Mutations in a minibinder directed at Oceanidesulfovibrio phosphoribosylpyrophosphate synthetase

The target was phosphoribosylpyrophosphate synthetase from Oceanidesulfovibrio, possibly a single domain of it. The site comprised β-strands bearing aromatic, aliphatic and small polar side chains, together with adjoining loops. All structures and binding outcomes were computed, not measured.

Target sequence: MATPAQDEFLDVNERLEDLGFYRYDTTRGTSAYVKMLGEDDPGRFVVVADTTGRNAPGGHSTPVLVATYGDELTATAVTEYPSLEAFLRRLEN

Starting binder: MSDLDLQALAGRLQYIFKLIEKYKIAKKKGEEAKISDEEYEKYIKQFEELIKILKENINEKEPRYKALSDVVEDAEERLEKILKN

A model of the two together, with the target as the first chain:
Amino acid sequence: MATPAQDEFLDVNERLEDLGFYRYDTTRGTSAYVKMLGEDDPGRFVVVADTTGRNAPGGHSTPVLVATYGDELTATAVTEYPSLEAFLRRLEN
Amino acid sequence: MSDLDLQALAGRLQYIFKLIEKYKIAKKKGEEAKISDEEYEKYIKQFEELIKILKENINEKEPRYKALSDVVEDAEERLEKILKN
């Protein structure tokens, strides 16, 4: 039970890190994946979390929010994917 | 400010801090840093600006007041530690 879930967690983490995402964990137990898009723009970055916005996705079937940020504290765009796999397929193809 | 927005800000702070930290470690060892002195100064200013923005959003009436305060305290502590080295 925990072994298959642990294997999927590690695979998700590896795939996202290969795409340039960094996993962020807070002391409050929240987490997400973050990727900085470029230095020439005013700090644009992308965040991937589950639909609560509080947790990094732990599995490929986890529904996700993907949010883009610029200079402001609120997202310039937020897209919900039915699963992390759906998001990854869009990036990889 | 949503939970996602708070997470994004905290994540951005952590990412920039890792770049700053790697620079300081490389310079302390006499090695070539991955970012230039100019980029380092830019990242320090960006980190300070993000802290300022976060502090301007802290309000006792804010539902996430404690979470925001914790992020600010952690970021300020990290910045102070790095600047003293």

The binder had 85 residues and three helices, and initially could not be placed reliably on the target. Each candidate was made from, and compared with, the best design so far, termed the incumbent. Residues belong to the binder unless assigned to the target.

(1) The first candidate carried glutamine in place of Leu4 and serine in place of Ala8 in helix 1, with isoleucine in place of Lys66 in helix 3. Predicted binding was reduced. Neither design had a dependable pose, so contacts could not explain this.

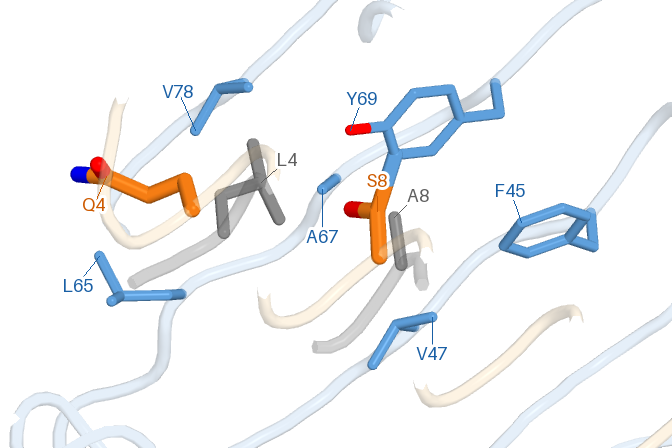
Gln4 and Ser8 near target Phe45, Val47 and Tyr69, with the old binder overlaid on the new pose (old side chains gray, new orange, target residues blue). The close-ups each come from a single predicted structure, whose polar contacts are dashed; the text goes by what most predictions agree on, which may be fewer bonds.

(2) Helix 1 received serine in place of Asp5 and lysine in place of Arg12, and helix 2 phenylalanine in place of Ile53. Predicted affinity decreased, and the binding mode remained uncertain.

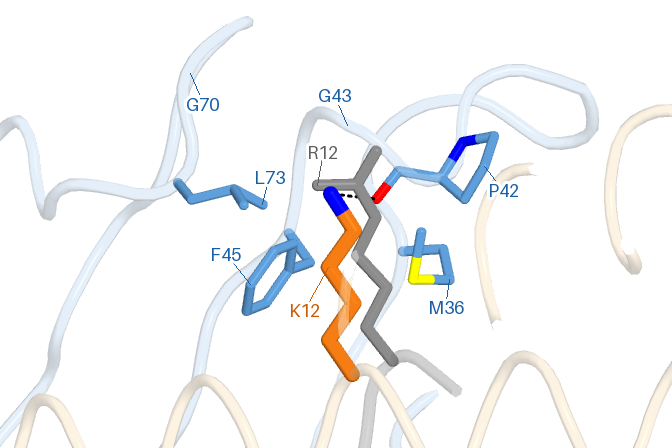
Lysine in place of Arg12, near target Gly43, Phe45 and Gly70.

(3) This candidate had asparagine in place of Asp5 and tyrosine in place of Gln14, both in helix 1. It was predicted to bind more weakly, with no reliable interface to suggest why.

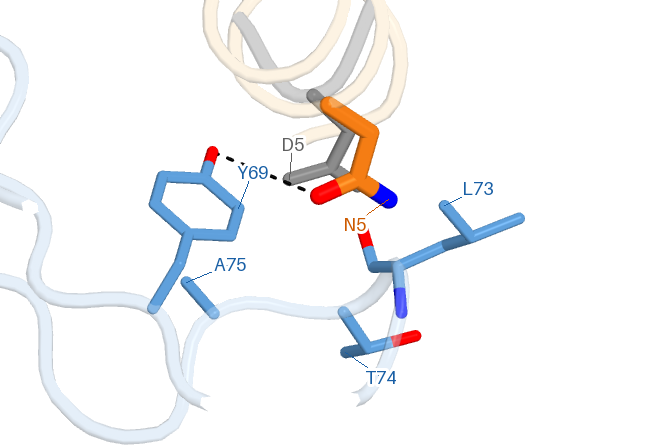
Asparagine in place of Asp5, near target Tyr69 and Thr74.

(4) The mutations were glycine in place of Asp3 and histidine in place of Arg12 in helix 1, and leucine in place of Ala67 in helix 3. Predicted binding was reduced, and placement stayed unresolved.

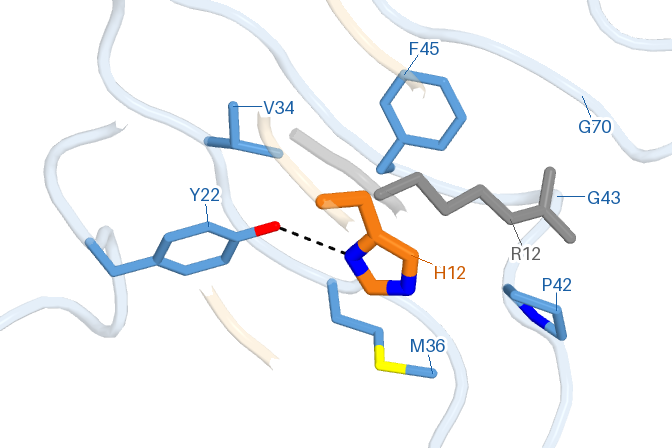
Histidine in place of Arg12, near target Gly43, Phe45 and Gly70.

(5) Helix 1 received valine in place of Asp5, threonine in place of Gln7 and proline in place of Gln14. Predicted affinity decreased. Proline may have disturbed the helix, although no contacts could be assigned.

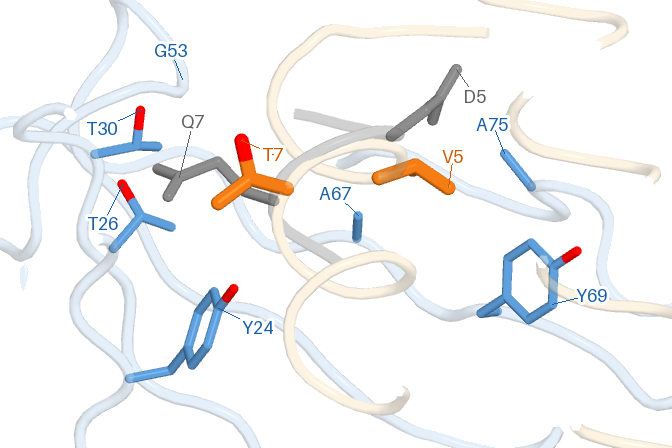
Thr7 and Val5 near target Thr30, Gly53 and Tyr69.

(6) This candidate had valine in place of Gly11 in helix 1 and glutamine in place of Arg64 in helix 3. It was predicted to bind far more tightly and became the incumbent. In a now well-defined complex, Val11 nestled against target Tyr24, Val34 and Phe45, while Gln64 lay against target Thr30 and Arg54. Valine plausibly covered a hydrophobic patch that glycine could not, and glutamine may have relieved charge repulsion with target Arg54. Neither mutation was tested alone.

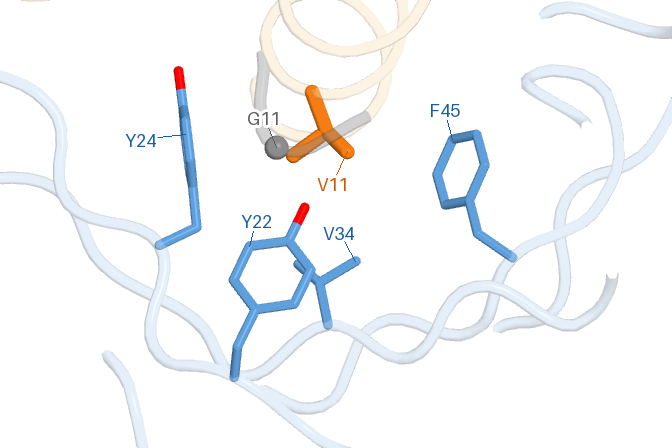
Valine in place of Gly11, near target Tyr24, Val34 and Phe45.

(7) Each helix received one mutation: arginine in place of Lys22, asparagine in place of Tyr43 and methionine in place of Tyr65. Lys22 had formed a salt bridge with target Asp40, Tyr43 had touched target Pro42, and Tyr65 had lacked a lasting partner. Predicted affinity increased, and all three were carried forward. Arg22 and Asn43 made no persistent contact, but Met65 rested on target Arg54, as did Glu62. Gln7 gained a hydrogen bond to target Thr30, and Gln64 one to the backbone of target Gly29. Leu4, Gln7 and Gln14 lost packing against target Ala67, Arg54 and Tyr24, respectively. A better fit around target Arg54 and Thr30 may have outweighed the losses.

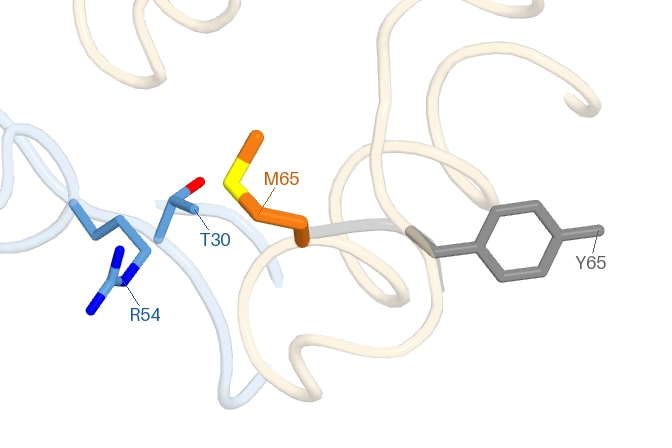
Methionine in place of Tyr65, near target Thr30 and Arg54.

(8) Helix 1 received arginine in place of Gln7, methionine in place of Gln14 and histidine in place of Tyr15. Gln7 had hydrogen-bonded to target Thr30 and the backbone of target Ser31 and Gly53; Gln14 had grazed target Tyr24, and Tyr15 had rested on target Pro42. Predicted binding was greatly reduced. Arg7 bonded to the backbone of target Gly53 and Arg54, Met14 met target Tyr22 and Tyr24, and His15 bonded to target Tyr22 and the backbone of target Pro42. These additions apparently could not offset the lost bonds to target Thr30 and Ser31, or the separation of Leu4 from target Val47 and Leu65.

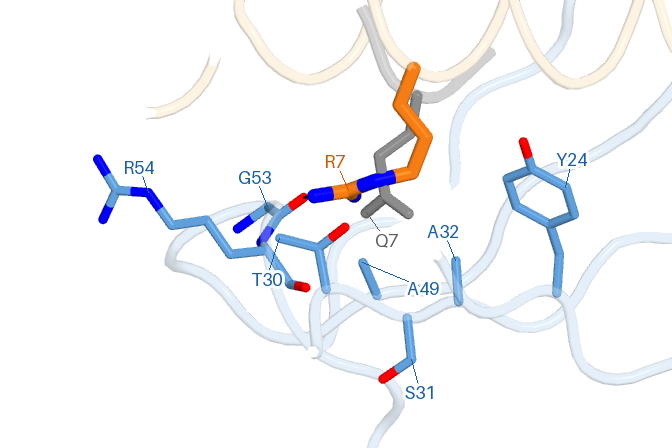
Arginine in place of Gln7, near target Thr30, Ser31, Gly53 and Arg54.

(9) The mutations were methionine in place of the hydrogen-bonding Gln7 and glutamate in place of Ala8, which had sat against target Phe45 and Tyr69. They were predicted to destabilize the complex severely, and no reliable pose remained. Methionine lacked glutamine's amide, and glutamate probably forced bulk and charge against the aromatic rings.

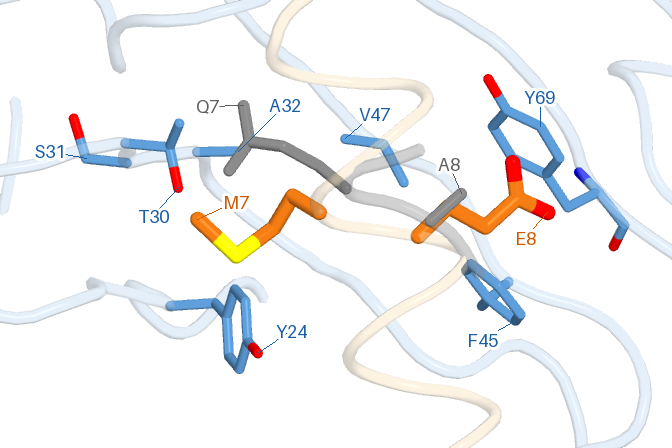
Met7 and Glu8, overlaid on the earlier pose, near target Thr30, Phe45 and Tyr69.

(10) This candidate carried asparagine in place of Tyr15 and glutamine in place of Met65; the original residues had touched target Pro42 and Arg54, respectively. It was predicted to bind more weakly. Asn15 contacted target Met36 and Pro42, but Gln65 had no stable partner, Glu62 lost packing against target Arg54, and Gln64 left target Gly29. Loosening around helix 3 was a plausible cause.

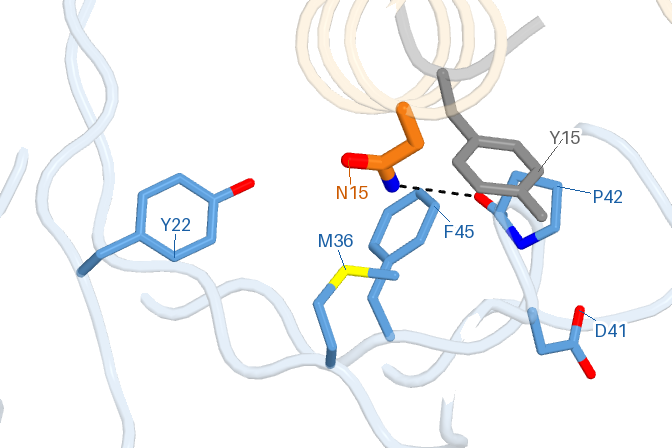
Asparagine in place of Tyr15, near target Met36 and Pro42.

(11) Asparagine in place of Asp5 was combined with isoleucine in place of Leu68 in helix 3. Asp5 had hydrogen-bonded to target Tyr69 and touched target Thr74, whereas Leu68 had only brushed target Tyr24, Thr26 and Thr30. Predicted affinity decreased sharply, and the pose became uncertain. The neutral amide may have been a poorer hydrogen-bond acceptor, or β-branched isoleucine may have upset helix packing.

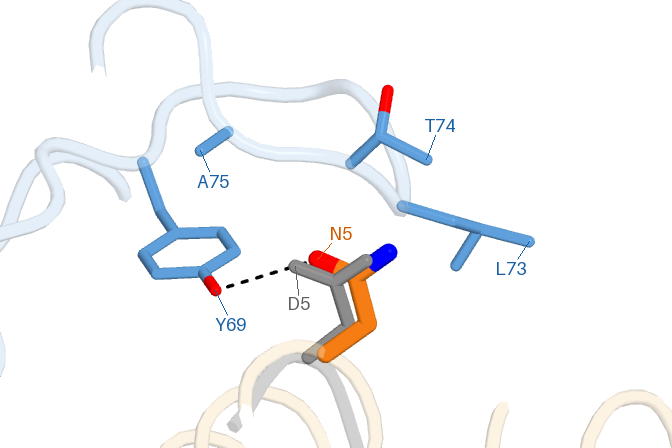
Asparagine in place of Asp5, near target Tyr69, Leu73 and Thr74.

(12) Helix 1 received tyrosine in place of Leu4, glutamine in place of Asp5 and lysine in place of Arg12. Leu4 had fitted against target Val47, Gly53 and Leu65, and Asp5 against target Tyr69. Arg12 had lain on target Phe45 while bonding to the backbone of target Gly43 and Gly70. Predicted binding was greatly reduced, leaving no defined interface. Tyrosine was possibly too bulky, and lysine less able to bridge separate backbone groups.

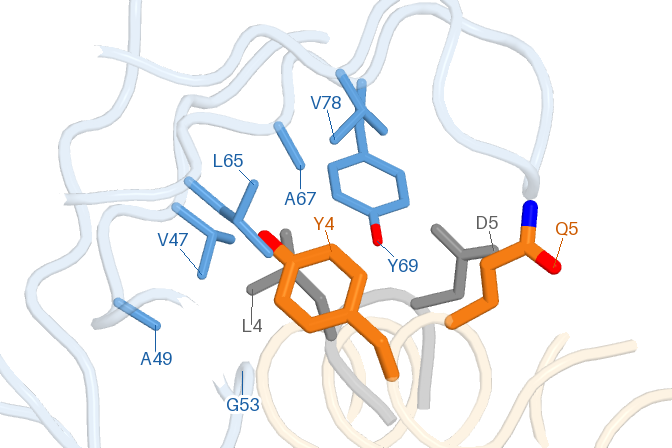
Tyr4 and Gln5 near target Val47, Leu65 and Tyr69.

(13) The loops received arginine in place of Lys34 and aspartate in place of Glu62, and helix 3 glutamate in place of Pro63. Only Glu62 had engaged the target steadily, through packing and a salt bridge with target Arg54. Predicted binding was essentially unchanged, and the incumbent was retained. The shorter Asp62 scarcely reached target Arg54 and Glu63 found no partner, but Arg34 formed a salt bridge with target Asp40, and Gln14 packed against target Tyr24. Gains and losses may have cancelled.

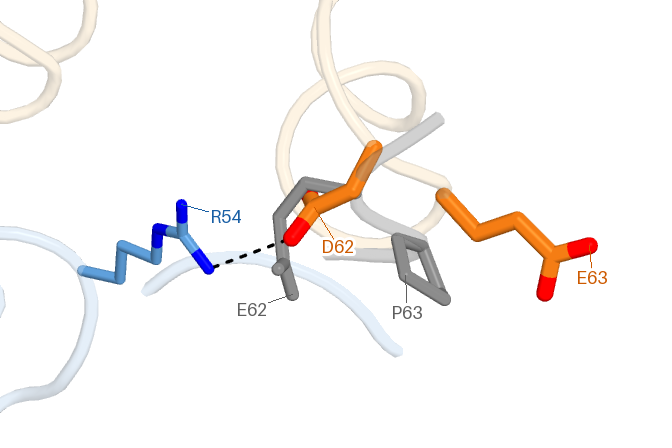
Asp62 and Glu63 near target Arg54.

(14) This candidate had proline in place of Leu4 and aspartate in place of Val11. The original residues had covered hydrophobic patches around target Val47 and Phe45, respectively. It was predicted to bind far more weakly and could not be placed with confidence. Burying a carboxylate was probably costly, and proline lacked leucine's reach.

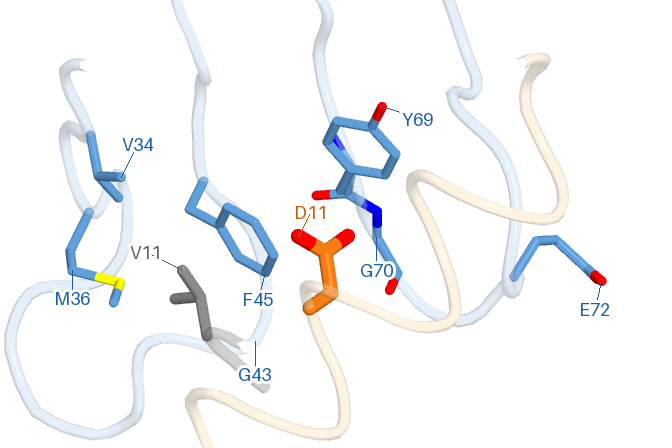
Aspartate in place of Val11, overlaid on the earlier pose, near target Val34 and Phe45.

(15) The mutations were isoleucine in place of Asp5, valine in place of Ala8 and leucine in place of Val11, along the helix face that had met target Tyr69 and Phe45. Predicted affinity decreased steeply, and the binding mode was unresolved. Isoleucine could not supply aspartate's side-chain hydrogen bond, and the larger residues at positions 8 and 11 may have crowded the sheet.

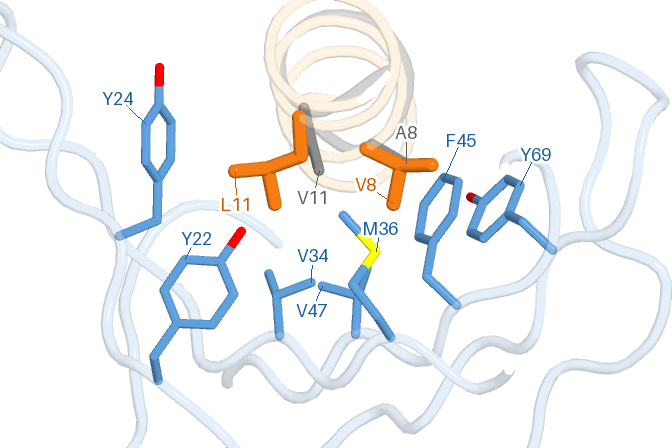
Leu11 and Val8 near target Tyr24, Val34, Phe45 and Tyr69.

(16) Serine was introduced in place of both the N-terminal Met1, which had touched target Leu73, and Ala8, which had touched target Phe45 and Tyr69. The pair was predicted to destabilize the complex strongly. No trustworthy pose remained, but the loss of nonpolar contact at either position was a possible reason.

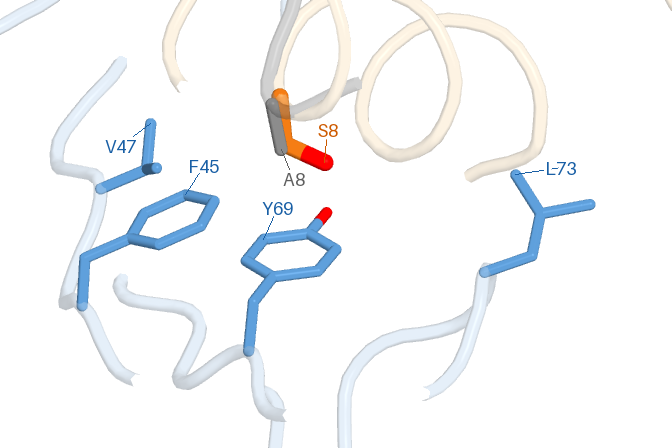
Serine in place of Ala8, near target Phe45 and Tyr69.

(17) This candidate carried alanine in place of Gln7, a partner of target Thr30, Ser31 and Gly53, and isoleucine in place of Ala8, beside target Phe45 and Tyr69. Predicted binding was greatly reduced, with no dependable placement. Alanine could not make glutamine's hydrogen bonds, and isoleucine probably exceeded the available space.

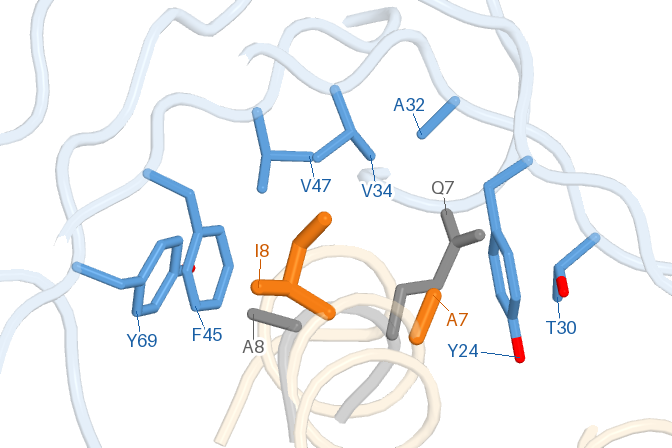
Ala7 and Ile8, overlaid on the earlier pose, near target Thr30, Phe45 and Tyr69.

The best design overall was candidate 7, which combined Val11 and Gln64 with Arg22, Asn43 and Met65. It had a confidently modelled interface and was predicted to bind far more tightly than the starting binder.

Final binder: MSDLDLQALAVRLQYIFKLIERYKIAKKKGEEAKISDEEYEKNIKQFEELIKILKENINEKEPQMKALSDVVEDAEERLEKILKN

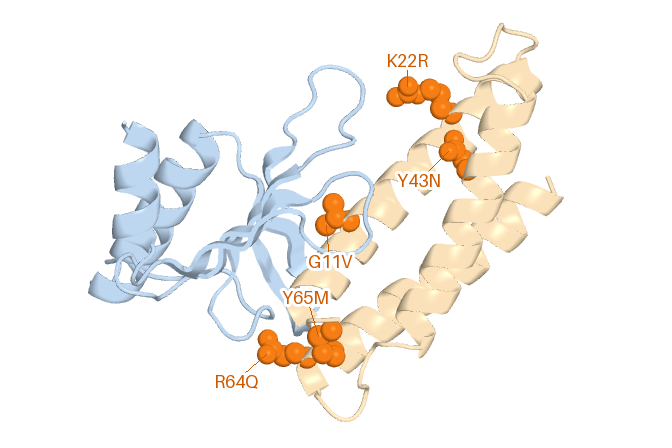
The final complex, with the target pale blue, the binder pale orange and side chains that differ from the start as orange spheres.

The predictions favored a closely fitting helix 1, with leucine at position 4 against target Val47 and Leu65, alanine at 8 against target Phe45 and Tyr69, and valine at 11 against target Tyr24, Val34 and Phe45. Around this nonpolar core they favored hydrogen bonds from Asp5 to target Tyr69, from Gln7 to target Thr30 and nearby backbone, and from Arg12 to the backbone of target Gly43 and Gly70. Near target Arg54, the preferred side chains were acidic or neutral: Asp3, Glu62, Gln64 and Met65.

The predictions disfavored candidates that enlarged position 8 or made it polar, put charge or extra bulk at 11, or replaced Leu4, Asp5, Gln7 or Arg12, even with similar residues. Because every candidate combined mutations, these preferences for individual positions remained inferences.